Student: A phenylalanine on one of the target's helices sits among several hydrophobic side chains of the binder. The target is a nucleotidyltransferase family protein from Alicyclobacillus, with this sequence: MRKVSPNEVLLMSEFMHSERAEVHALLDQLPVGDVLKVKRFCEALIAGRVQADCGVSHRGLNQASIRALKPQILDIARRYHATDIRIFGSVARDEADSFSDVDLLVRFDKDVSLFELVGLQEDLGDLLGCPVHVTTECSLRPEIRASVLSEAIPL

The starting design is an 89-residue minibinder: SSAREKFERFFRPLVEKLQELYGYPGEISPEFRRELYRIVERMREEGPEEARRQIDAARYALRYSRDPREVRRALWDLVRALRRVLLAQ

Tutor: That is the target's F115. The binder meets it and nearby V118 with helices 1 and 4, which also reach a target strand carrying H133. Every structure here, and every verdict on binding, is computed rather than measured.

Student: Binder R83, on helix 4, lies against target F115, V118 and G119, hydrogen-bonds to the F115 backbone and forms a salt bridge with E122. Would R83→A bind more weakly than our starting baseline, or more strongly?

Tutor: Far more weakly, the prediction says. No reliable bound arrangement emerges, probably because alanine leaves much of that surface uncovered.

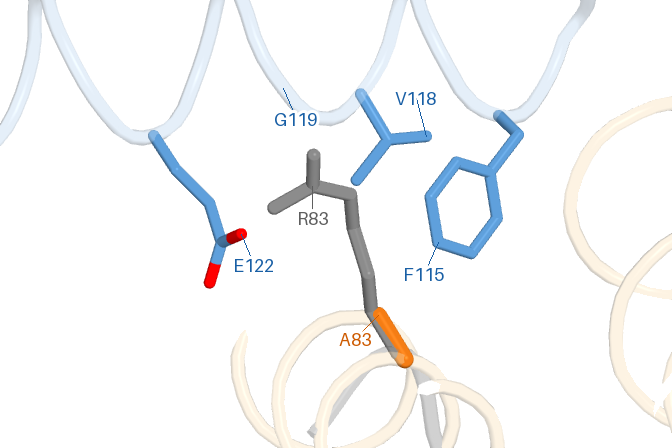
R83→A on the earlier pose near target F115, V118, G119 and E122, with the old side chain gray, the new one orange and target residues blue. Dashes in these pictures mark polar contacts in a single prediction; the text goes by what most predictions agree on, which may be fewer bonds.

Student: Binder F11, on helix 1, rests on target F115 and V118. Does F11→Y tend to improve binding or spoil it?

Tutor: It is predicted to do neither, so F11 stays. Tyrosine keeps the F115 contact, though not V118, suggesting its ring does much the same job.

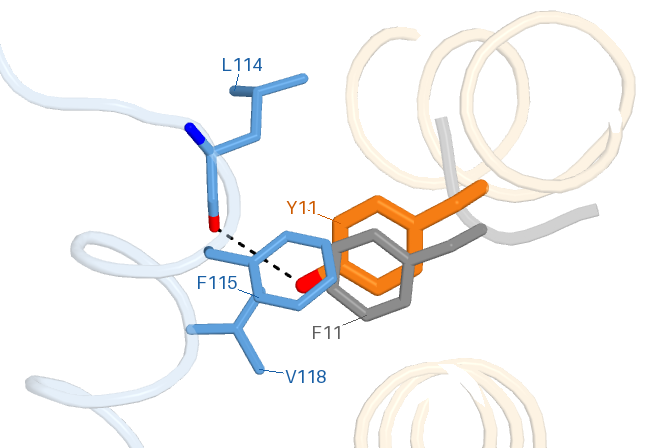
F11→Y beside target L114, F115 and V118.

Student: Binder E20, on helix 1, grazes target R141, while W76, on helix 4, presses against target Q121 and H133 and hydrogen-bonds to the latter. What is the effect of E20→D + W76→L?

Tutor: Negative, and strongly so in the prediction. The binder has no convincing placement. Losing tryptophan's broad ring and hydrogen bond is a plausible cause, but the two mutations cannot be separated.

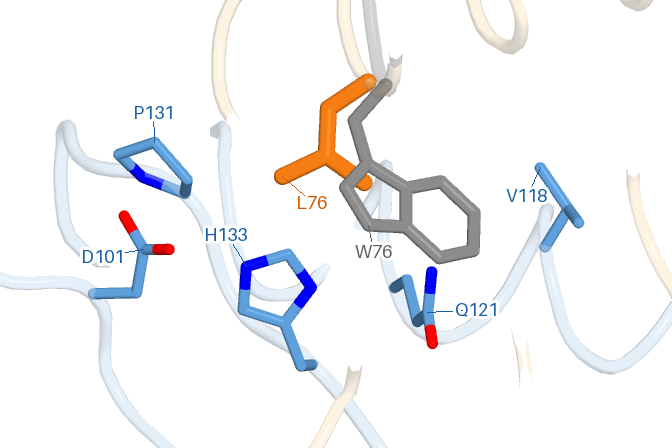
W76→L on the earlier pose, near target Q121, P131 and H133.

Student: On helix 3, binder R53 brushes target E22, and Y64 has no lasting contact. Does R53→P + Y64→R gain or lose affinity?

Tutor: Neither; predicted affinity is about unchanged, and the baseline stands. Neither new residue settles against the target, and binder Q19 loses its contact with target L117. Both positions seem peripheral.

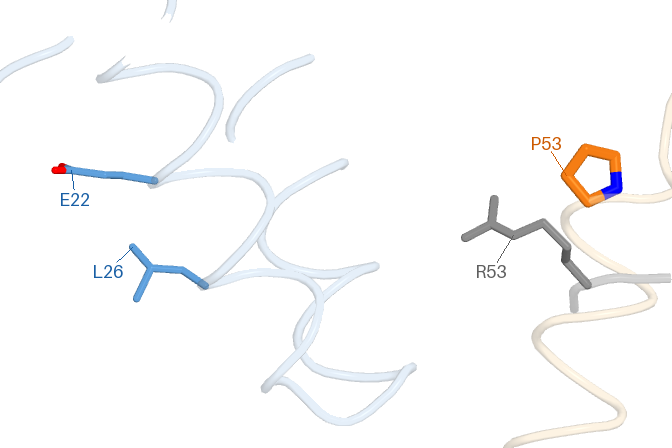
R53→P with target E22 and L26.

Student: Binder R80, on helix 4, leans on target E122. Suppose R80→K is introduced. What happens to binding?

Tutor: Little change is expected, so R80 remains. Lysine also lies against E122, and presumably one long, positive side chain substitutes for another beside this acid.

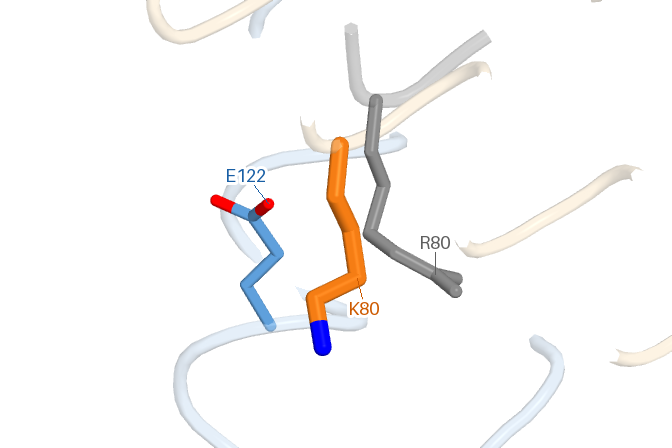
R80→K beside target E122.

Student: Binder L18, on helix 1, has no stable contact, while R83 covers target F115, V118 and G119 and pairs with E122. Is L18→Y + R83→Y weaker than the baseline, or stronger?

Tutor: Stronger, as modelled, and it becomes the baseline. Y18 touches and hydrogen-bonds to target H133, and Y83 spreads over F115, V118, G119 and E122. The binder shifts: its R12 replaces E16 against target L114, and its W76 gains target P131 and V132. Its Q19 leaves target L117, and its R73 loses a salt bridge to target D101. A ring at 83 may supply coverage that alanine cannot, but either mutation could account for the gain.

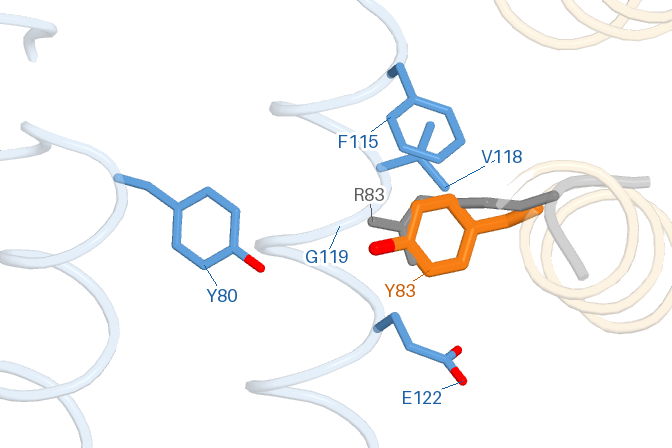
R83→Y with target F115, V118, G119 and E122.

Student: Binder F11 still sits on target F115 and V118. Does F11→L help binding or harm it?

Tutor: It harms predicted binding greatly, so F11 stays. Leucine makes no lasting contact, although the backbone of binder G23 gains a hydrogen bond to target R141. Since tyrosine is tolerated, this position seems to need an aromatic ring's reach and flat face.

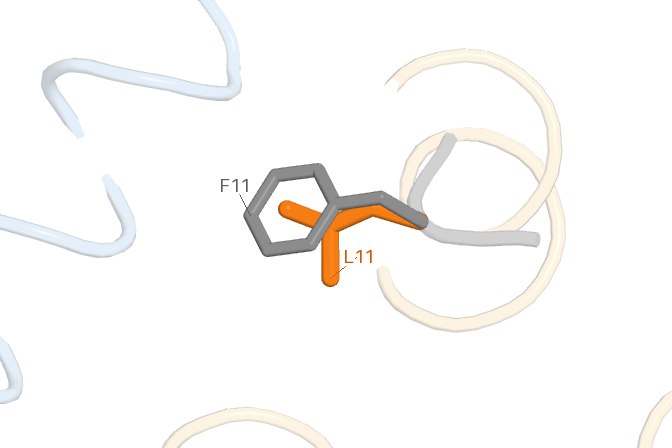
F11→L, with the old binder laid onto the new pose.

Student: Binder Y22, on helix 1, now hydrogen-bonds to target Q121 and contacts Q121, H133 and V134. Binder Y24, in the following loop, skims target I144. What is the effect of Y22→F + Y24→K?

Tutor: Sharply negative, by the computation, with no trustworthy complex. One mutation removes a hydrogen-bonding hydroxyl, and the other puts positive charge near target R141. Either or both could be responsible.

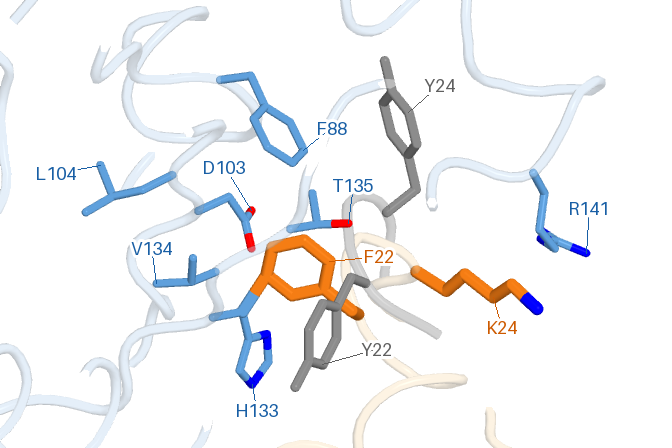
Y22→F + Y24→K near target H133, V134, T135 and R141.

Student: Does F11→P, replacing the binder's ring on target F115 and V118, gain or lose affinity?

Tutor: It loses a great deal of predicted affinity, and no dependable pose appears. Proline lacks both the aromatic ring and a backbone amide hydrogen, so it may disturb helix 1 as well as the packing.

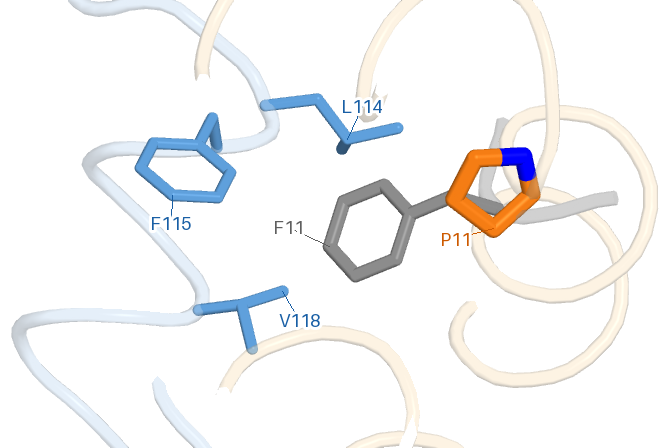
F11→P on the earlier pose, by target L114, F115 and V118.

Student: Binder G23, at the end of helix 1, only just reaches target F88 and D103. What happens with G23→Q?

Tutor: Binding is expected to improve, and this is the new baseline. Glutamine lies against target L140 and R141 and hydrogen-bonds to the backbones of S139 and R141. As the binder repositions, its Q19 regains target L117 and hydrogen-bonds to Q121 and H133, while its Y18 leaves H133 and its R12 leaves L114. The new amide likely anchors a target loop that glycine has no side chain to engage.

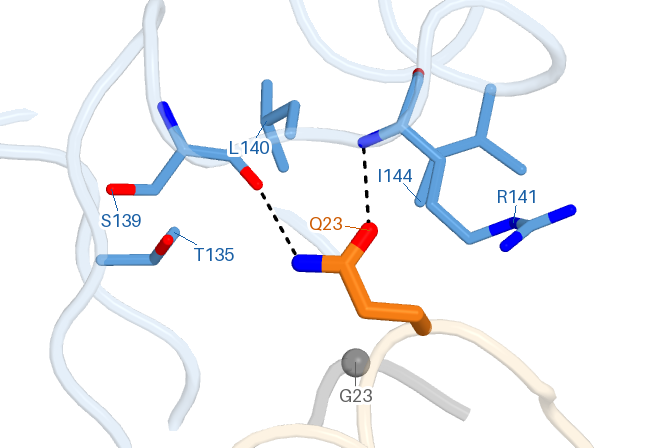
G23→Q near target S139, L140 and R141, with the old binder laid onto the new pose.

Student: Binder E41, on helix 2, has no regular partner on the target. Does E41→D bind more weakly or more strongly?

Tutor: Probably neither; the two are computed to be roughly equal, and E41 stays. Aspartate finds no partner either, though binder R12 returns to target L114. A conservative change off the interface plausibly matters little.

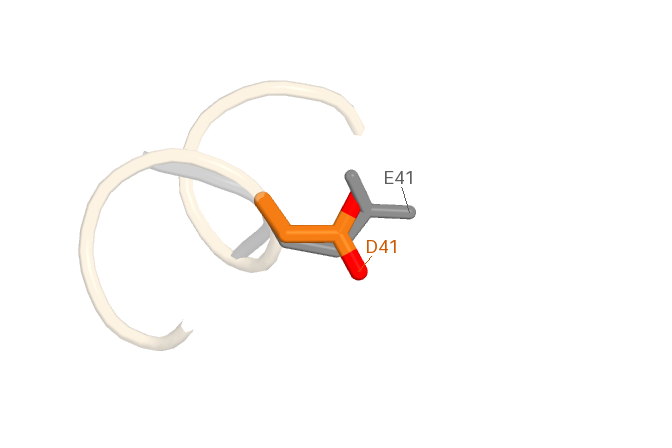
E41→D, with the old binder superposed on the new pose.

Student: Binder Q23 holds the target's S139 to R141 loop through packing and hydrogen bonds. Does Q23→M improve binding or spoil it?

Tutor: It spoils modelled binding badly, leaving no clear docking arrangement. Methionine is similar in size but has no amide, which suggests that the hydrogen bonds matter more than bulk.

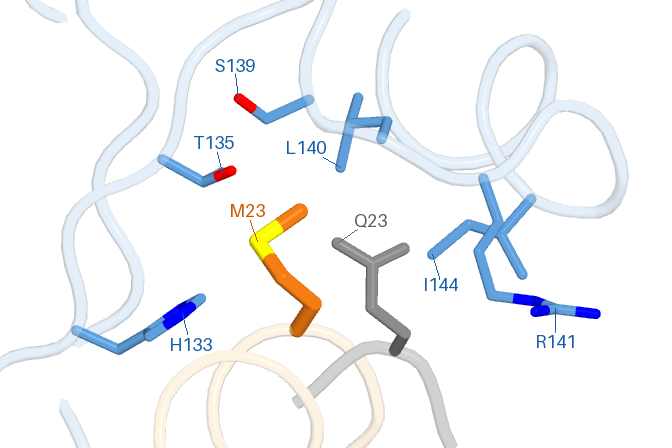
Q23→M on the earlier pose, beside target S139, L140 and R141.

Student: Binder L87, on helix 4, touches target F115. What does L87→K do for binding?

Tutor: Positive, in the prediction, so K87 joins the baseline. The pose shifts, and lysine only grazes F115. The contacts do not explain this gain.

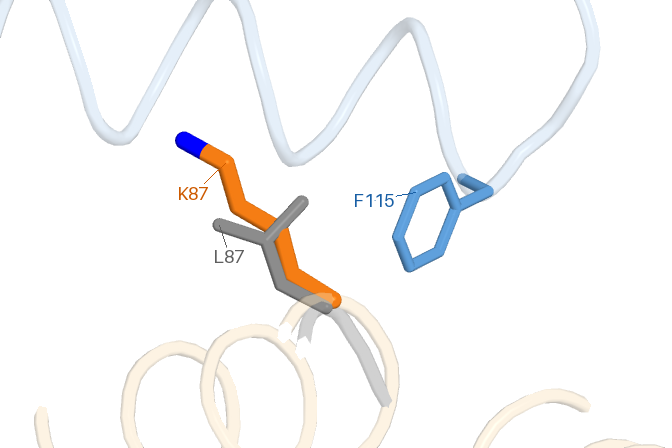
L87→K by target F115, with the old binder laid onto the new pose.

Student: Binder V15, on helix 1, nestles against target L114 and V118. Does V15→P gain affinity or lose it?

Tutor: A large loss is predicted. Proline makes no steady contact, and the binder moves: its F11 leaves target V118, and its Q19 loses target L117 and the bond to Q121, though its P25 meets target R141. Distortion of helix 1 could explain such widespread changes.

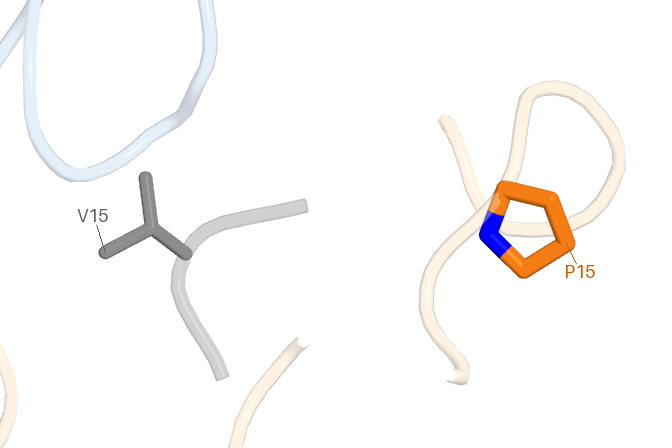
V15→P, with the old binder overlaid on the new pose.

Student: Binder R69, on helix 4, forms a salt bridge with target D97 and lies against F99. Suppose R69→Y is introduced. What follows?

Tutor: Binding is expected to weaken considerably. Tyrosine hardly reaches F99, and the salt bridge is gone. This acidic target loop appears to prefer a long, positive partner.

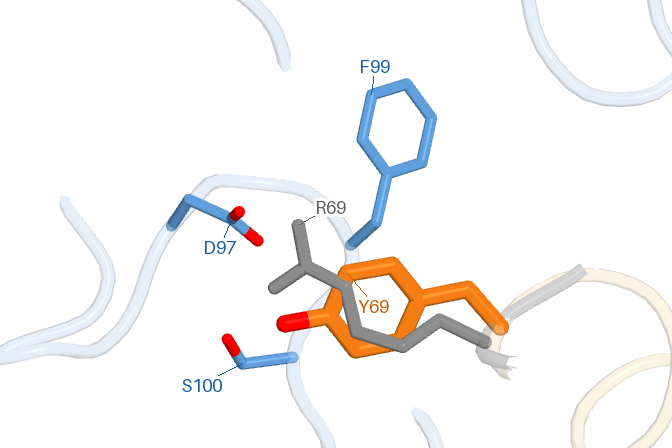
R69→Y with target D97, F99 and S100.

Student: Binder R73, a turn further along, now rests only on target P131. Is R73→L weaker than the baseline, or stronger?

Tutor: Roughly equal, as modelled, so R73 stays. The pose shifts, and leucine just brushes P131. With arginine's earlier polar contacts already gone, there is probably little to lose.

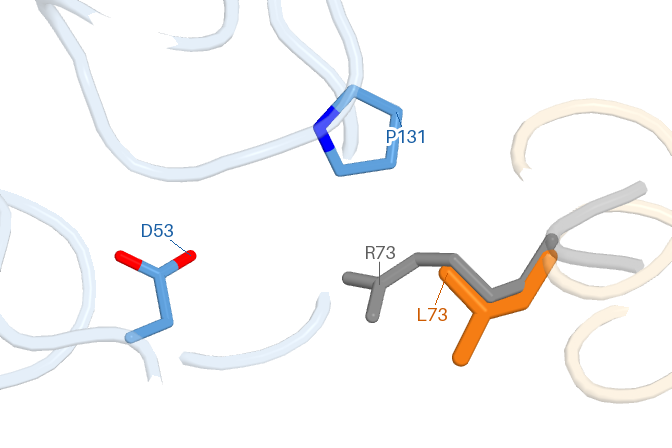
R73→L with target D53 and P131.

Student: On helix 4, binder V79 contacts target V118, and binder L86 contacts target F115. Does V79→F + L86→F tend to help or hurt?

Tutor: It hurts predicted binding severely. F79 still meets V118, but F86 has no stable contact. In the altered pose, binder F7 reaches F115, while binder Q19 loses target L117 and its hydrogen bonds to Q121 and the V134 backbone. Extra bulk may pry a close fit apart, though neither mutation can be blamed alone.

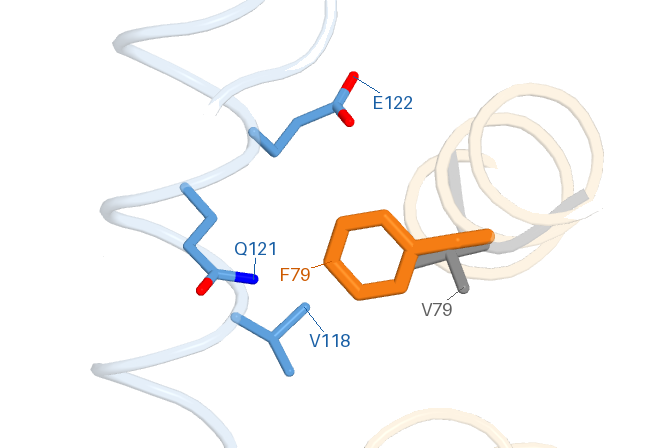
V79→F near target V118, Q121 and E122, with the old binder laid onto the new pose.

Student: Binder Y18 now only skims target Q121, while binder R69 pairs with target D97 and touches F99. What is the effect of Y18→F + R69→L?

Tutor: Strongly negative, the prediction says, with no credible bound pose. Losing the salt bridge would fit the R69→Y result, but a contribution from Y18→F cannot be excluded.

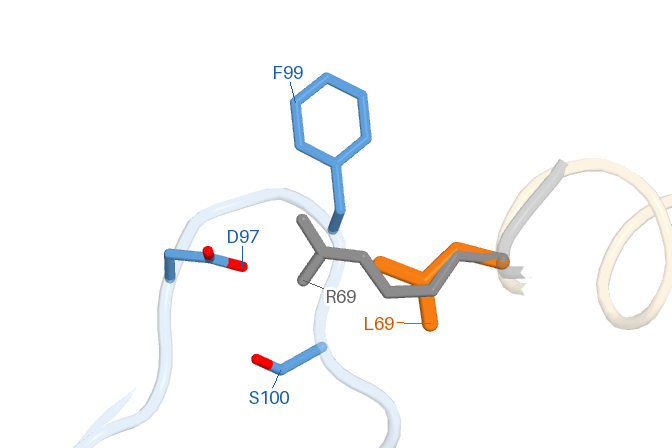
R69→L on the earlier pose, near target D97, F99 and S100.

Student: Which design is best overall?

Tutor: The one carrying L18→Y + G23→Q + R83→Y + L87→K. It is predicted to bind far better than the start, and its interface is modelled with confidence. Its sequence is: SSAREKFERFFRPLVEKYQELYQYPGEISPEFRRELYRIVERMREEGPEEARRQIDAARYALRYSRDPREVRRALWDLVRALYRVLKAQ

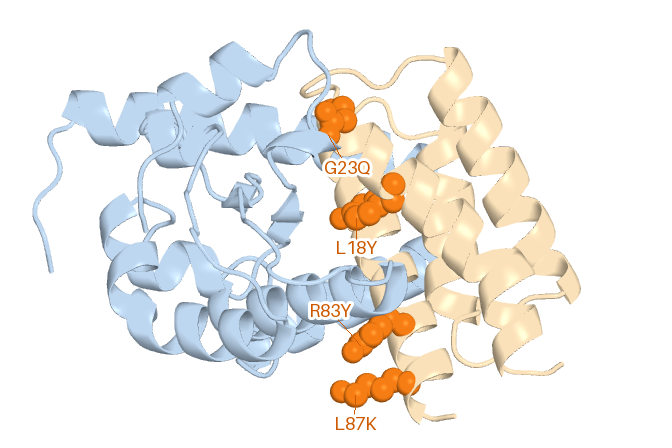
The final complex, with the target pale blue, the binder pale orange and side chains that differ from the start as orange spheres.

Student: So what does this target want from a binder?

Tutor: The predictions favor a closely fitted cover over target L114, F115 and V118: an aromatic ring at binder position 11, a large side chain such as tyrosine at 83, and aliphatic V15, V79 and L86. At nearby 87, lysine fares better than leucine.

Around that patch, they favor specific polar partners. Binder Q23 offers an amide to the target backbone at S139 and R141, and binder R69 pairs with target D97. In the final model, binder Q19 hydrogen-bonds to target Q121, H133 and V134, binder Y22 engages target D101 and H133, and binder W76 covers target Q121, G125, P131 and V132. The binder's positive R80 and R84 meet the target's acidic E122 and D126.

They disfavor proline at binder positions 11 and 15, leucine at 11, alanine at 83, methionine at 23 and loss of the charge at 69. Shrinking W76, changing Y22 and Y24, or enlarging V79 and L86 also looks risky, although that evidence comes only from paired mutations.